# A nanobody against a peptidyl-prolyl cis-trans isomerase

The target was a peptidyl-prolyl cis-trans isomerase from Pseudomonadota.

Target sequence: MTDSTNNAAAGDELVLPSGVKLTFKKRGTGTQKPTPNSIVEVHYEGTFLDGRVFDSSIKRNEKISFPLNRVIPAWTQALCEMVVGDRAIVFCPSDTAYGARGAGPIPGNTDLVFDVELFDIR

Starting nanobody, numbered sequentially along the chain: QVQLQESGGGLVQAGGSLRLSCTTSGFTFDNYAISWFRQAPGEEREFVGEIDWLVGRTRYADSVKGRFTISRDNAKNTFYLQMNSLKTEDTAVYYCARWEYGPIPPPEEEDYDPWGQGTQVTVSS

Co-folded model of the target and the binder:
């Protein structure tokens, strides 16, 4: 099913069945959305719910590309709802991120937030 | 280029203690963790434990919990593996290795880069 009219306006929320939630800060003018097999080019910043940053593309001083079939489930789901030029705050329930195991600085059972801006889809 | 170098290995009697160091150079980002592995002759590499750069969260293999402690000294760009209550089964070459975290799943062994060259720990009975 294609739903090109399902894009929210800036400031709107989109809640997915998994509990992943996008809050759009900026809407792009594109119409194409990624698929799970797409490669996306983004700037992003990952934080805990209290705002502490655990990861940021800003320190790499360049946009970063990710295959959507090799990222955490929250990212696959959220990016497939975005178009080029979109920027969204993505709330990621722990079971769509790192689950009970955790990773690096992220404890088990920890919900995360990503600020993601989409620049290109390949 | 990013490099890791282990040191501090040697011969120690069972029940004893030893501290390994992993000195880092050439790192330009802080979104990584350092993991320790070990490999006994004829065996596959075994995860020992890890510590992340950002908040210092640690995780350990069940076989070493309570005996090994990983720490870091950011000023010296060095990570430590403190090994206490050593057993003959701990005899192995110990490696440190780096992986970068991000919006990706936790790493498989192939995702670590770089690896140190290893330091031998021999525990005698």
């Amino acid at each position: 099913m294609t739903d090109s009219t399902n894009n929210a306006a800036a400031g709107d929320e989109l809640v997915l069945p998994s509990g992943v939630k996008l809050t759009f800060k900026k809407r792009g003018t594109g119409t194409q959305k990624p698929t799970p097999n797409s490669i996306v080019e983004v700037h992003y910043e990952g934080t805990f719910l209290d705002g502490r940053v655990f990861d940021s593309s800003i320190k790499r001083n360049e946009k970063i590309s990710f295959p959507l079939n090799r990222v955490i489930p929250a990212w696959t789901q959220a990016l497939c709802e975005m178009v080029v030029g979109d920027r969204a705050i993505v709330f990621c329930p722990s079971d769509t991120a790192y689950g009970a195991r955790g990773a690096g600085p992220i404890p088990g059972n920890t919900d995360l937030v990503f600020d993601v801006e989409l620049f290109d889809i390949r | 280029q990013v490099q890791l170098q282990e040191s501090g290995g040697g011969l120690v009697q069972a029940g004893g203690s030893l501290r390994l160091s992993c000195t880092t150079s050439g790192f330009t980002f802080d979104n990584y963790a350092i993991s320790w592995f070990r490999q006994a002759p004829g065996e596959e590499r075994e995860f020992v434990g890890e510590i992340d750069w950002l908040v210092g969260r640690t995780r350990y293999a069940d076989s070493v919990k309570g005996r090994f402690t990983i720490s870091r000294d950011n000023a010296k760009n060095t990570f430590y593996l403190q090994m206490n209550s050593l057993k003959t089964e701990d005899t192995a070459v110990y490696y440190c290795a780096r992986w970068e975290y991000g919006p990706i799943p936790p790493p498989e062994e192939e995702d670590y880069d770089p690896w140190g060259q290893g330091t031998q720990v021999t525990v005698s009975s």

All structures and binding outcomes here were computed, and none came from an assay.

1. The first variant combined N31G, D52S, L54I and R57Y. On the target, the binder's N31 had grazed D55 and R60, its D52 had rested on G104 and P105, its L54 had touched F54, and its R57 had hydrogen-bonded to the backbone of G104 and I106. The swaps impaired predicted binding, and the starting design stayed. No reliable bound pose emerged, though losing the arginine's hydrogen bonds may have contributed.

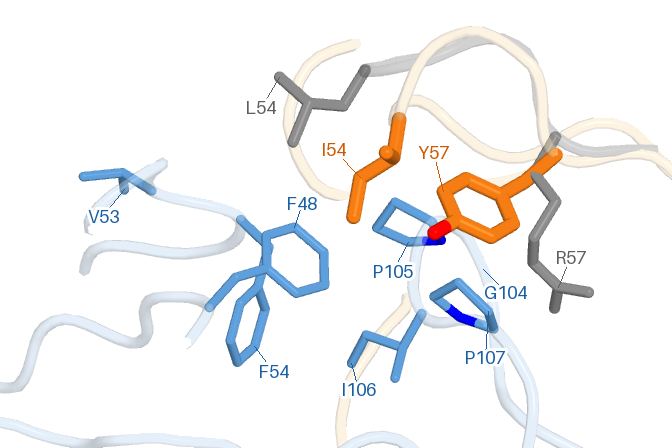
R57Y and L54I overlaid on the earlier pose near target F54 and G104 to P107, with old side chains gray, new ones orange and target residues blue. Here and below, any dashes link polar atoms that lie close in one sampled model; the text counts only contacts that most of the models share.

2. Next came D52W and P103I. Binder D52 had touched target G104 and P105, while binder P103, in CDR3, had sat among target Y44, F66, W75 and F114 and shared a backbone hydrogen bond with target I72. With both swaps in, predicted affinity was far lower than at the start. The complex could not be modelled confidently, perhaps because the aromatic pocket suited proline's compact ring.

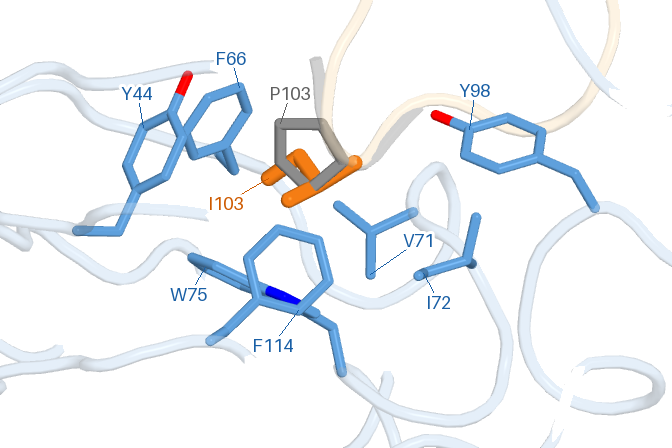
P103I among target Y44, F66, W75 and F114.

3. F29W and N31D changed CDR1, where F29 had leaned on target R60 and N31 had brushed target D55 and R60. Against the starting design, the pair likely lost on binding. There was no dependable pose to show whether the larger ring or the added charge was responsible.

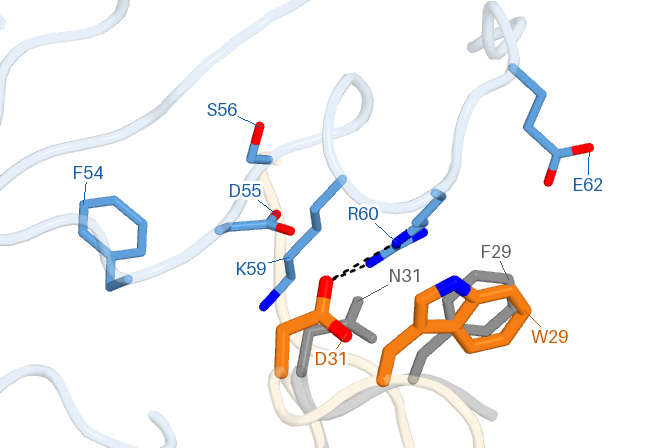
N31D and F29W near target D55, K59 and R60.

4. L54R was evaluated alone, replacing the CDR2 leucine that lay against target F54. The result was a looser predicted binder than the starting design. Its placement was uncertain, so contacts could not explain why arginine fared worse in this sequence.

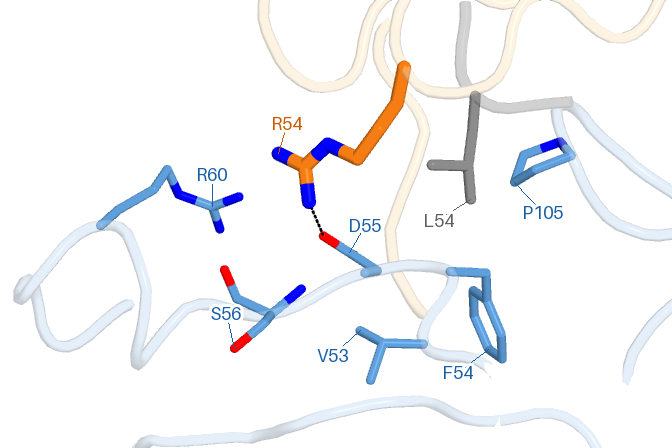
L54R near target V53, F54 and P105.

5. R57I and P103Y replaced the arginine that held the target's G104 to P107 loop and the proline in its aromatic pocket. Together they greatly impaired predicted binding and were dropped. No convincing pose was found. Isoleucine cannot make side-chain hydrogen bonds, and tyrosine may have been too large for the pocket.

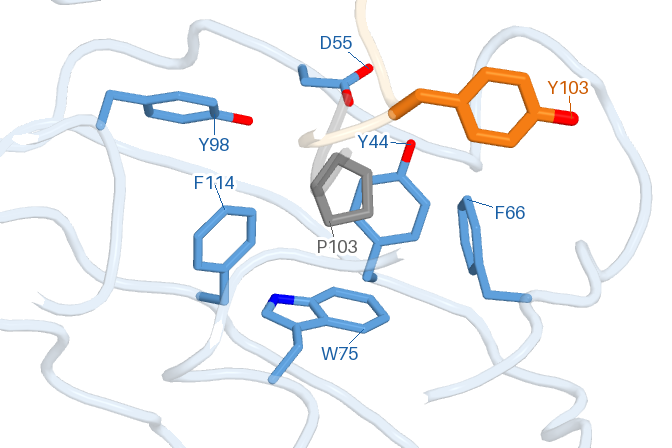
P103Y overlaid on the earlier pose among target Y44, F66, W75 and F114.

6. This variant carried F29P, R57L, G102L and I104L. Binder F29 had touched target R60, and binder R57 the target loop. Binder G102 and I104 had both bonded through their backbones to target Y98, with I104 also contacting target F66. Once the swaps were in, expected affinity fell below the starting design's. The pose was unresolved, but a side chain at 102 could have crowded the CDR3 turn.

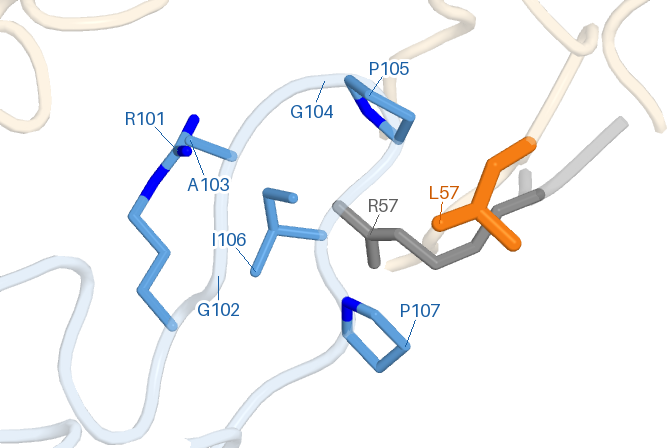
R57L beside target G104, P105, I106 and P107.

7. F29D and R57D put aspartates where the binder had contacted target R60 and the target's G104 to P107 loop. Against the starting design, they likely lost heavily on binding. No trustworthy pose resulted. Aspartate is short and cannot donate hydrogen bonds to backbone carbonyls, which plausibly made it a poor substitute at 57.

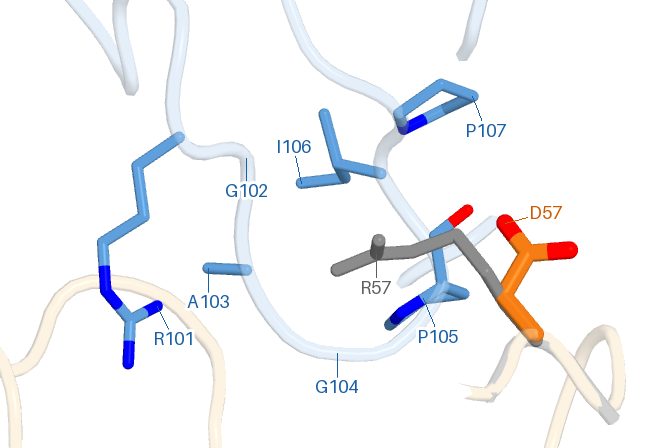
R57D beside target G104, I106 and P107.

8. N31R, V55G, G102Q and I104R were evaluated together. The old residues had, respectively, grazed target D55 and R60, touched target P105, bonded to target Y98, and engaged target F66 and Y98. The variant was predicted to bind far more loosely than the start and had no settled pose. Two added positive charges near target R60 and R70 may have been unfavorable.

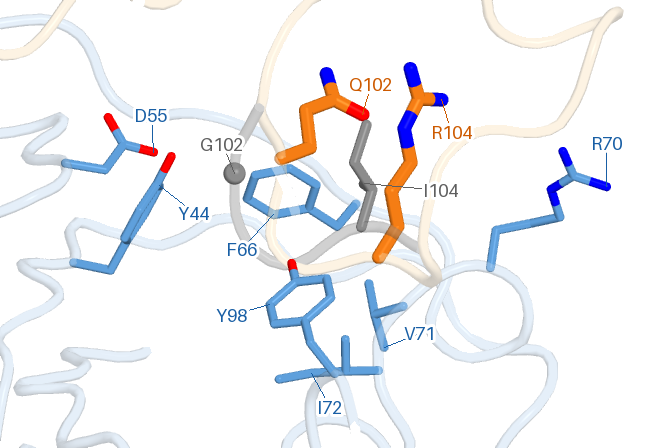
I104R and G102Q near target F66, R70 and Y98.

9. N31R, R57D, P103L and I104A altered the binder's light contact with target D55 and R60, its bonds to the target loop, and two residues lying against target F66. The set sharply impaired predicted binding, leaving the starting design in place. Without a reliable pose, a disturbed fit in the aromatic pocket was only one candidate cause.

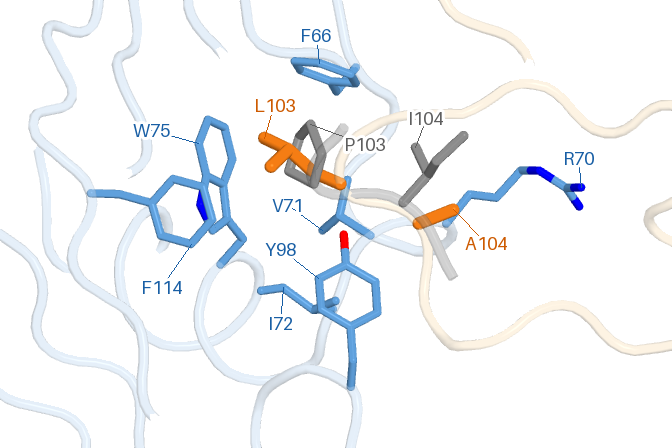
P103L and I104A near target F66, I72, W75 and Y98.

10. W53L and P105W changed a CDR2 residue with no persistent target contact and a CDR3 proline that touched target V71. With them in the sequence, predicted affinity was far higher, and this became the best design so far. Binder W105 lay against target I72, Y98, R101 and A103 and formed a backbone hydrogen bond with target R70. Binder I104 gained target P67 but lost its bond to target Y98. The broad ring probably covered surface that proline could not reach, although W53L may also have contributed.

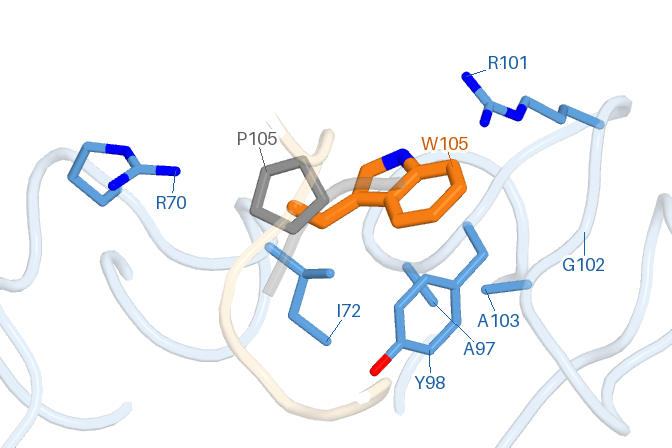
P105W among target R70, I72, Y98, R101 and A103.

11. Y112I replaced a CDR3 tyrosine that had no lasting contact with the target. Against the best design so far, it likely lost by a wide margin and was discarded. No clear pose remained, and direct contacts did not explain the loss. The tyrosine may have supported the shape of CDR3 from within the nanobody.

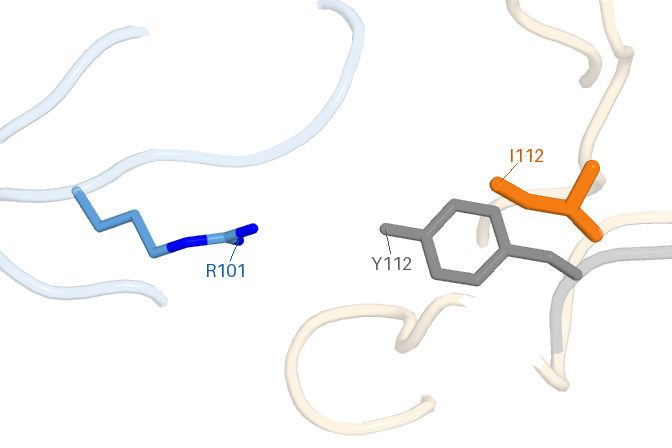
Y112I shown with target R101.

12. A33I was tested alone, at a CDR1 alanine that made no consistent target contact. The resulting binder was predicted to be tighter and became the best design so far. I33 reached target G104, binder N31 gained a hydrogen bond to target D55, and binder Y101 shifted from target G104 to F54, while binder R57 lost its packing against target P105. The larger side chain probably filled a gap over the glycine, whose lack of a side chain allows close approach.

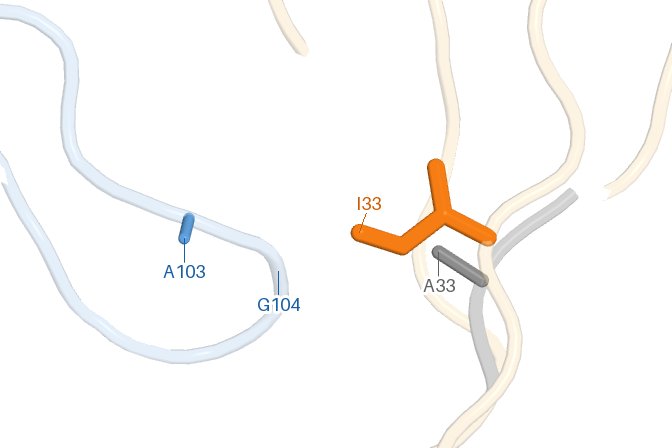
A33I beside target A103 and G104.

13. This variant combined V55G, E100R, W105P and E108R. Binder V55 had touched target P105, and binder W105 had covered the patch around target Y98. Of the glutamates, E100 had formed a salt bridge with target R60 and E108 had brushed target R70. The swaps severely impaired predicted binding and were not kept. No firm pose emerged. Removing the ring and placing arginines opposite arginines were both plausible causes.

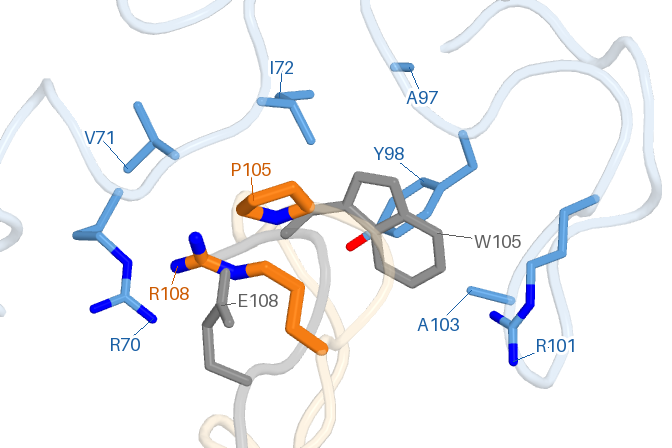
W105P and E108R near target R70, I72 and Y98.

14. W105R changed only the tryptophan that lay against target I72, Y98 and R101 to A103. Once it was in, computed affinity was far lower, so tryptophan stayed. R105 kept the backbone bond to target R70 and added a hydrogen bond to the target's N69 backbone, but it left the patch for target R70 and V71. Binder R57 also lost both loop hydrogen bonds. Lost aromatic packing and repulsion from target R70 probably outweighed the new bond.

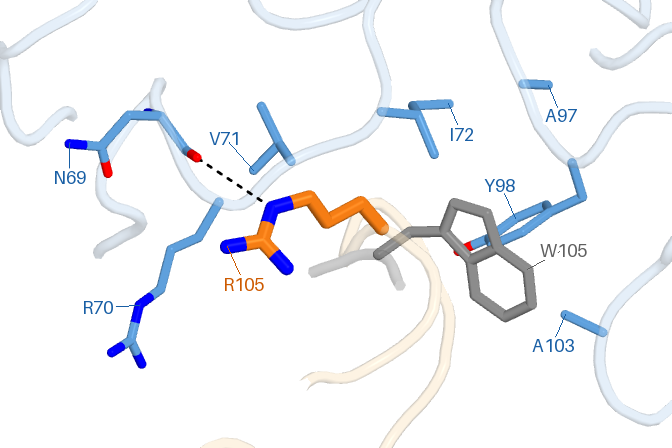
W105R near target N69, R70, V71 and Y98.

15. D52F and E110Q removed two binder acids, the first resting on target G104 and P105, the second just reaching target R70. Against the best design so far, the pair likely lost badly and was set aside. F52 kept the same neighbors and Q110 contacted target R70, but binder L54 and V55 left target P105, and binder N31 lost its bond to target D55. The bulky ring may have pushed CDR2 outward, though the lost charges could also have mattered.

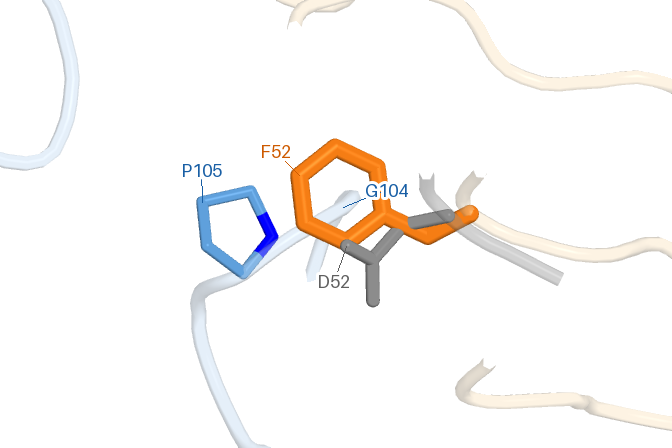
D52F beside target G104 and P105.

16. R57D, P103R, W105P and E110D were evaluated as a set. On the target, the old residues had respectively held the G104 and I106 backbone, occupied the aromatic pocket, covered the Y98 patch and grazed R70. The variant was a far looser predicted binder and was dropped. It could not be placed with confidence, probably because three major contacts changed at once.

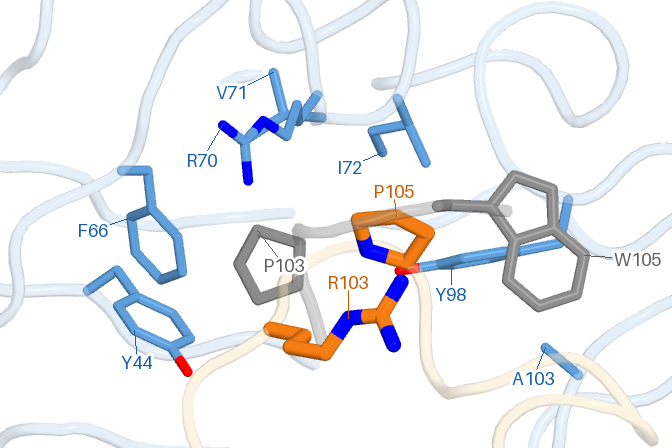
W105P and P103R near target Y44, F66, I72 and Y98.

17. L54R, Y101L, I104L and W105F came together. On the target, binder L54 had touched P105, binder Y101 had engaged F54 and P105, binder I104 had contacted F66, P67 and R70, and binder W105 had covered the Y98 patch. The swaps improved predicted binding and were all kept. Binder R54 hydrogen-bonded to the backbone of target V53 and F54, while binder L101 settled against target Y98, A103, P105 and I106. L104 and F105 largely preserved the earlier contacts, and binder E50 gained a salt bridge with target R101. Since L54R alone had lowered predicted affinity, its effect probably depended on context. Removing binder Y101 may have freed room beside target F54, but no single swap could be credited.

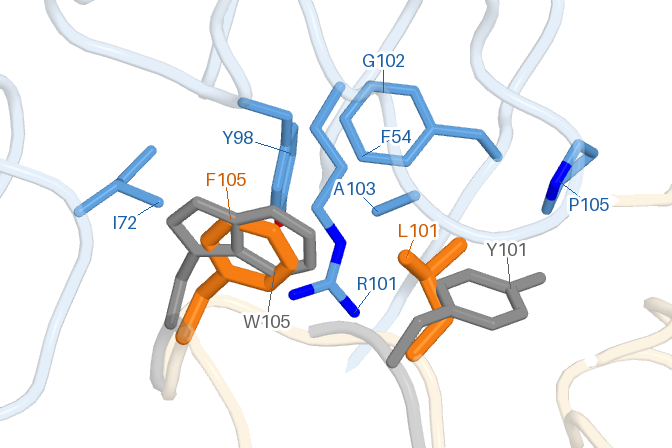
W105F and Y101L among target F54, I72, Y98, A103 and P105.

18. R54Y, R59N, P103H and L104F followed. Binder R54 had bonded to target V53 and F54, binder R59 had lain against the like-charged target R101, and binder P103 and L104 had occupied the aromatic pocket and its rim. With these swaps in, predicted affinity was far below that of the best design so far. No credible pose was found. Larger rings may have crowded the pocket, masking any relief of charge repulsion.

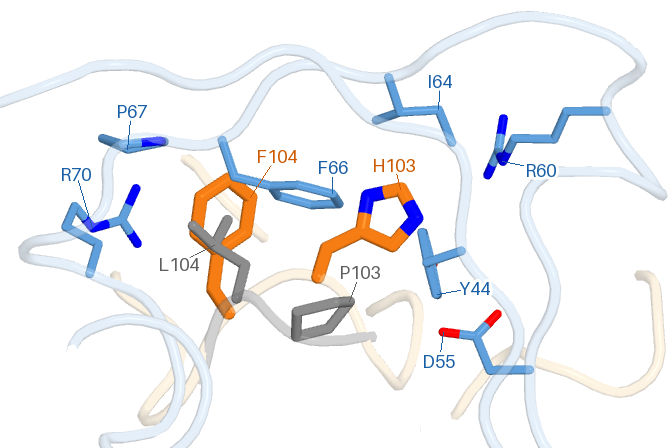
P103H and L104F overlaid on the earlier pose near target Y44, F66, P67 and R70.

The best design overall was variant 17, predicted to bind far better than the start, with a confidently modelled interface. It differed from the starting nanobody by A33I, W53L, L54R, Y101L, I104L and P105F.

Final sequence: QVQLQESGGGLVQAGGSLRLSCTTSGFTFDNYIISWFRQAPGEEREFVGEIDLRVGRTRYADSVKGRFTISRDNAKNTFYLQMNSLKTEDTAVYYCARWELGPLFPPEEEDYDPWGQGTQVTVSS

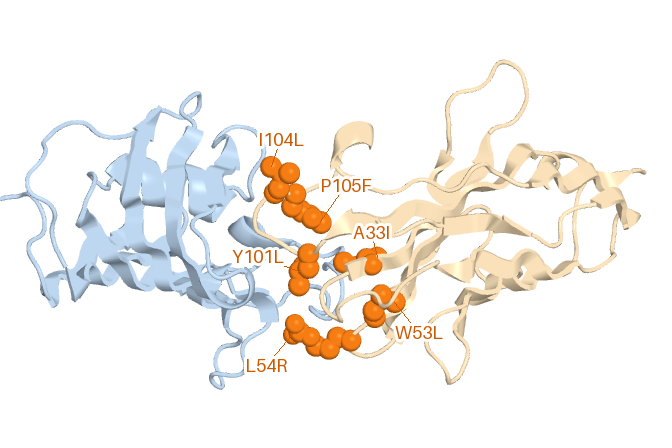
The whole final complex, with the target pale blue, the binder pale orange and side chains that differ from the start as orange spheres.

The predictions favored a hydrophobic CDR3 tip. It had proline at 103 in the pocket of target Y44, F66 and W75, glycine at 102, and leucine or isoleucine at 104. At 105, tryptophan or phenylalanine suited the patch around target I72 and Y98. The target's G104 to P107 loop was met by binder I33, D52, V55 and L101, with binder R57 bonding to its backbone. Binder R54 made similar bonds to target V53 and F54, but was favored only alongside other swaps.

Around that core, the final model favored acids facing the target's basic residues. Binder D30, E50 and E100 paired with target K59, R101 and R60 respectively, and binder E108, E110 and D111 gathered at target R70.

The predictions argued most directly against arginine at binder position 105 and isoleucine in place of binder Y112. They also disfavored every variant that replaced binder P103 or R57, put a large ring at 52, or reversed the CDR3 acids, although those swaps were never tested alone.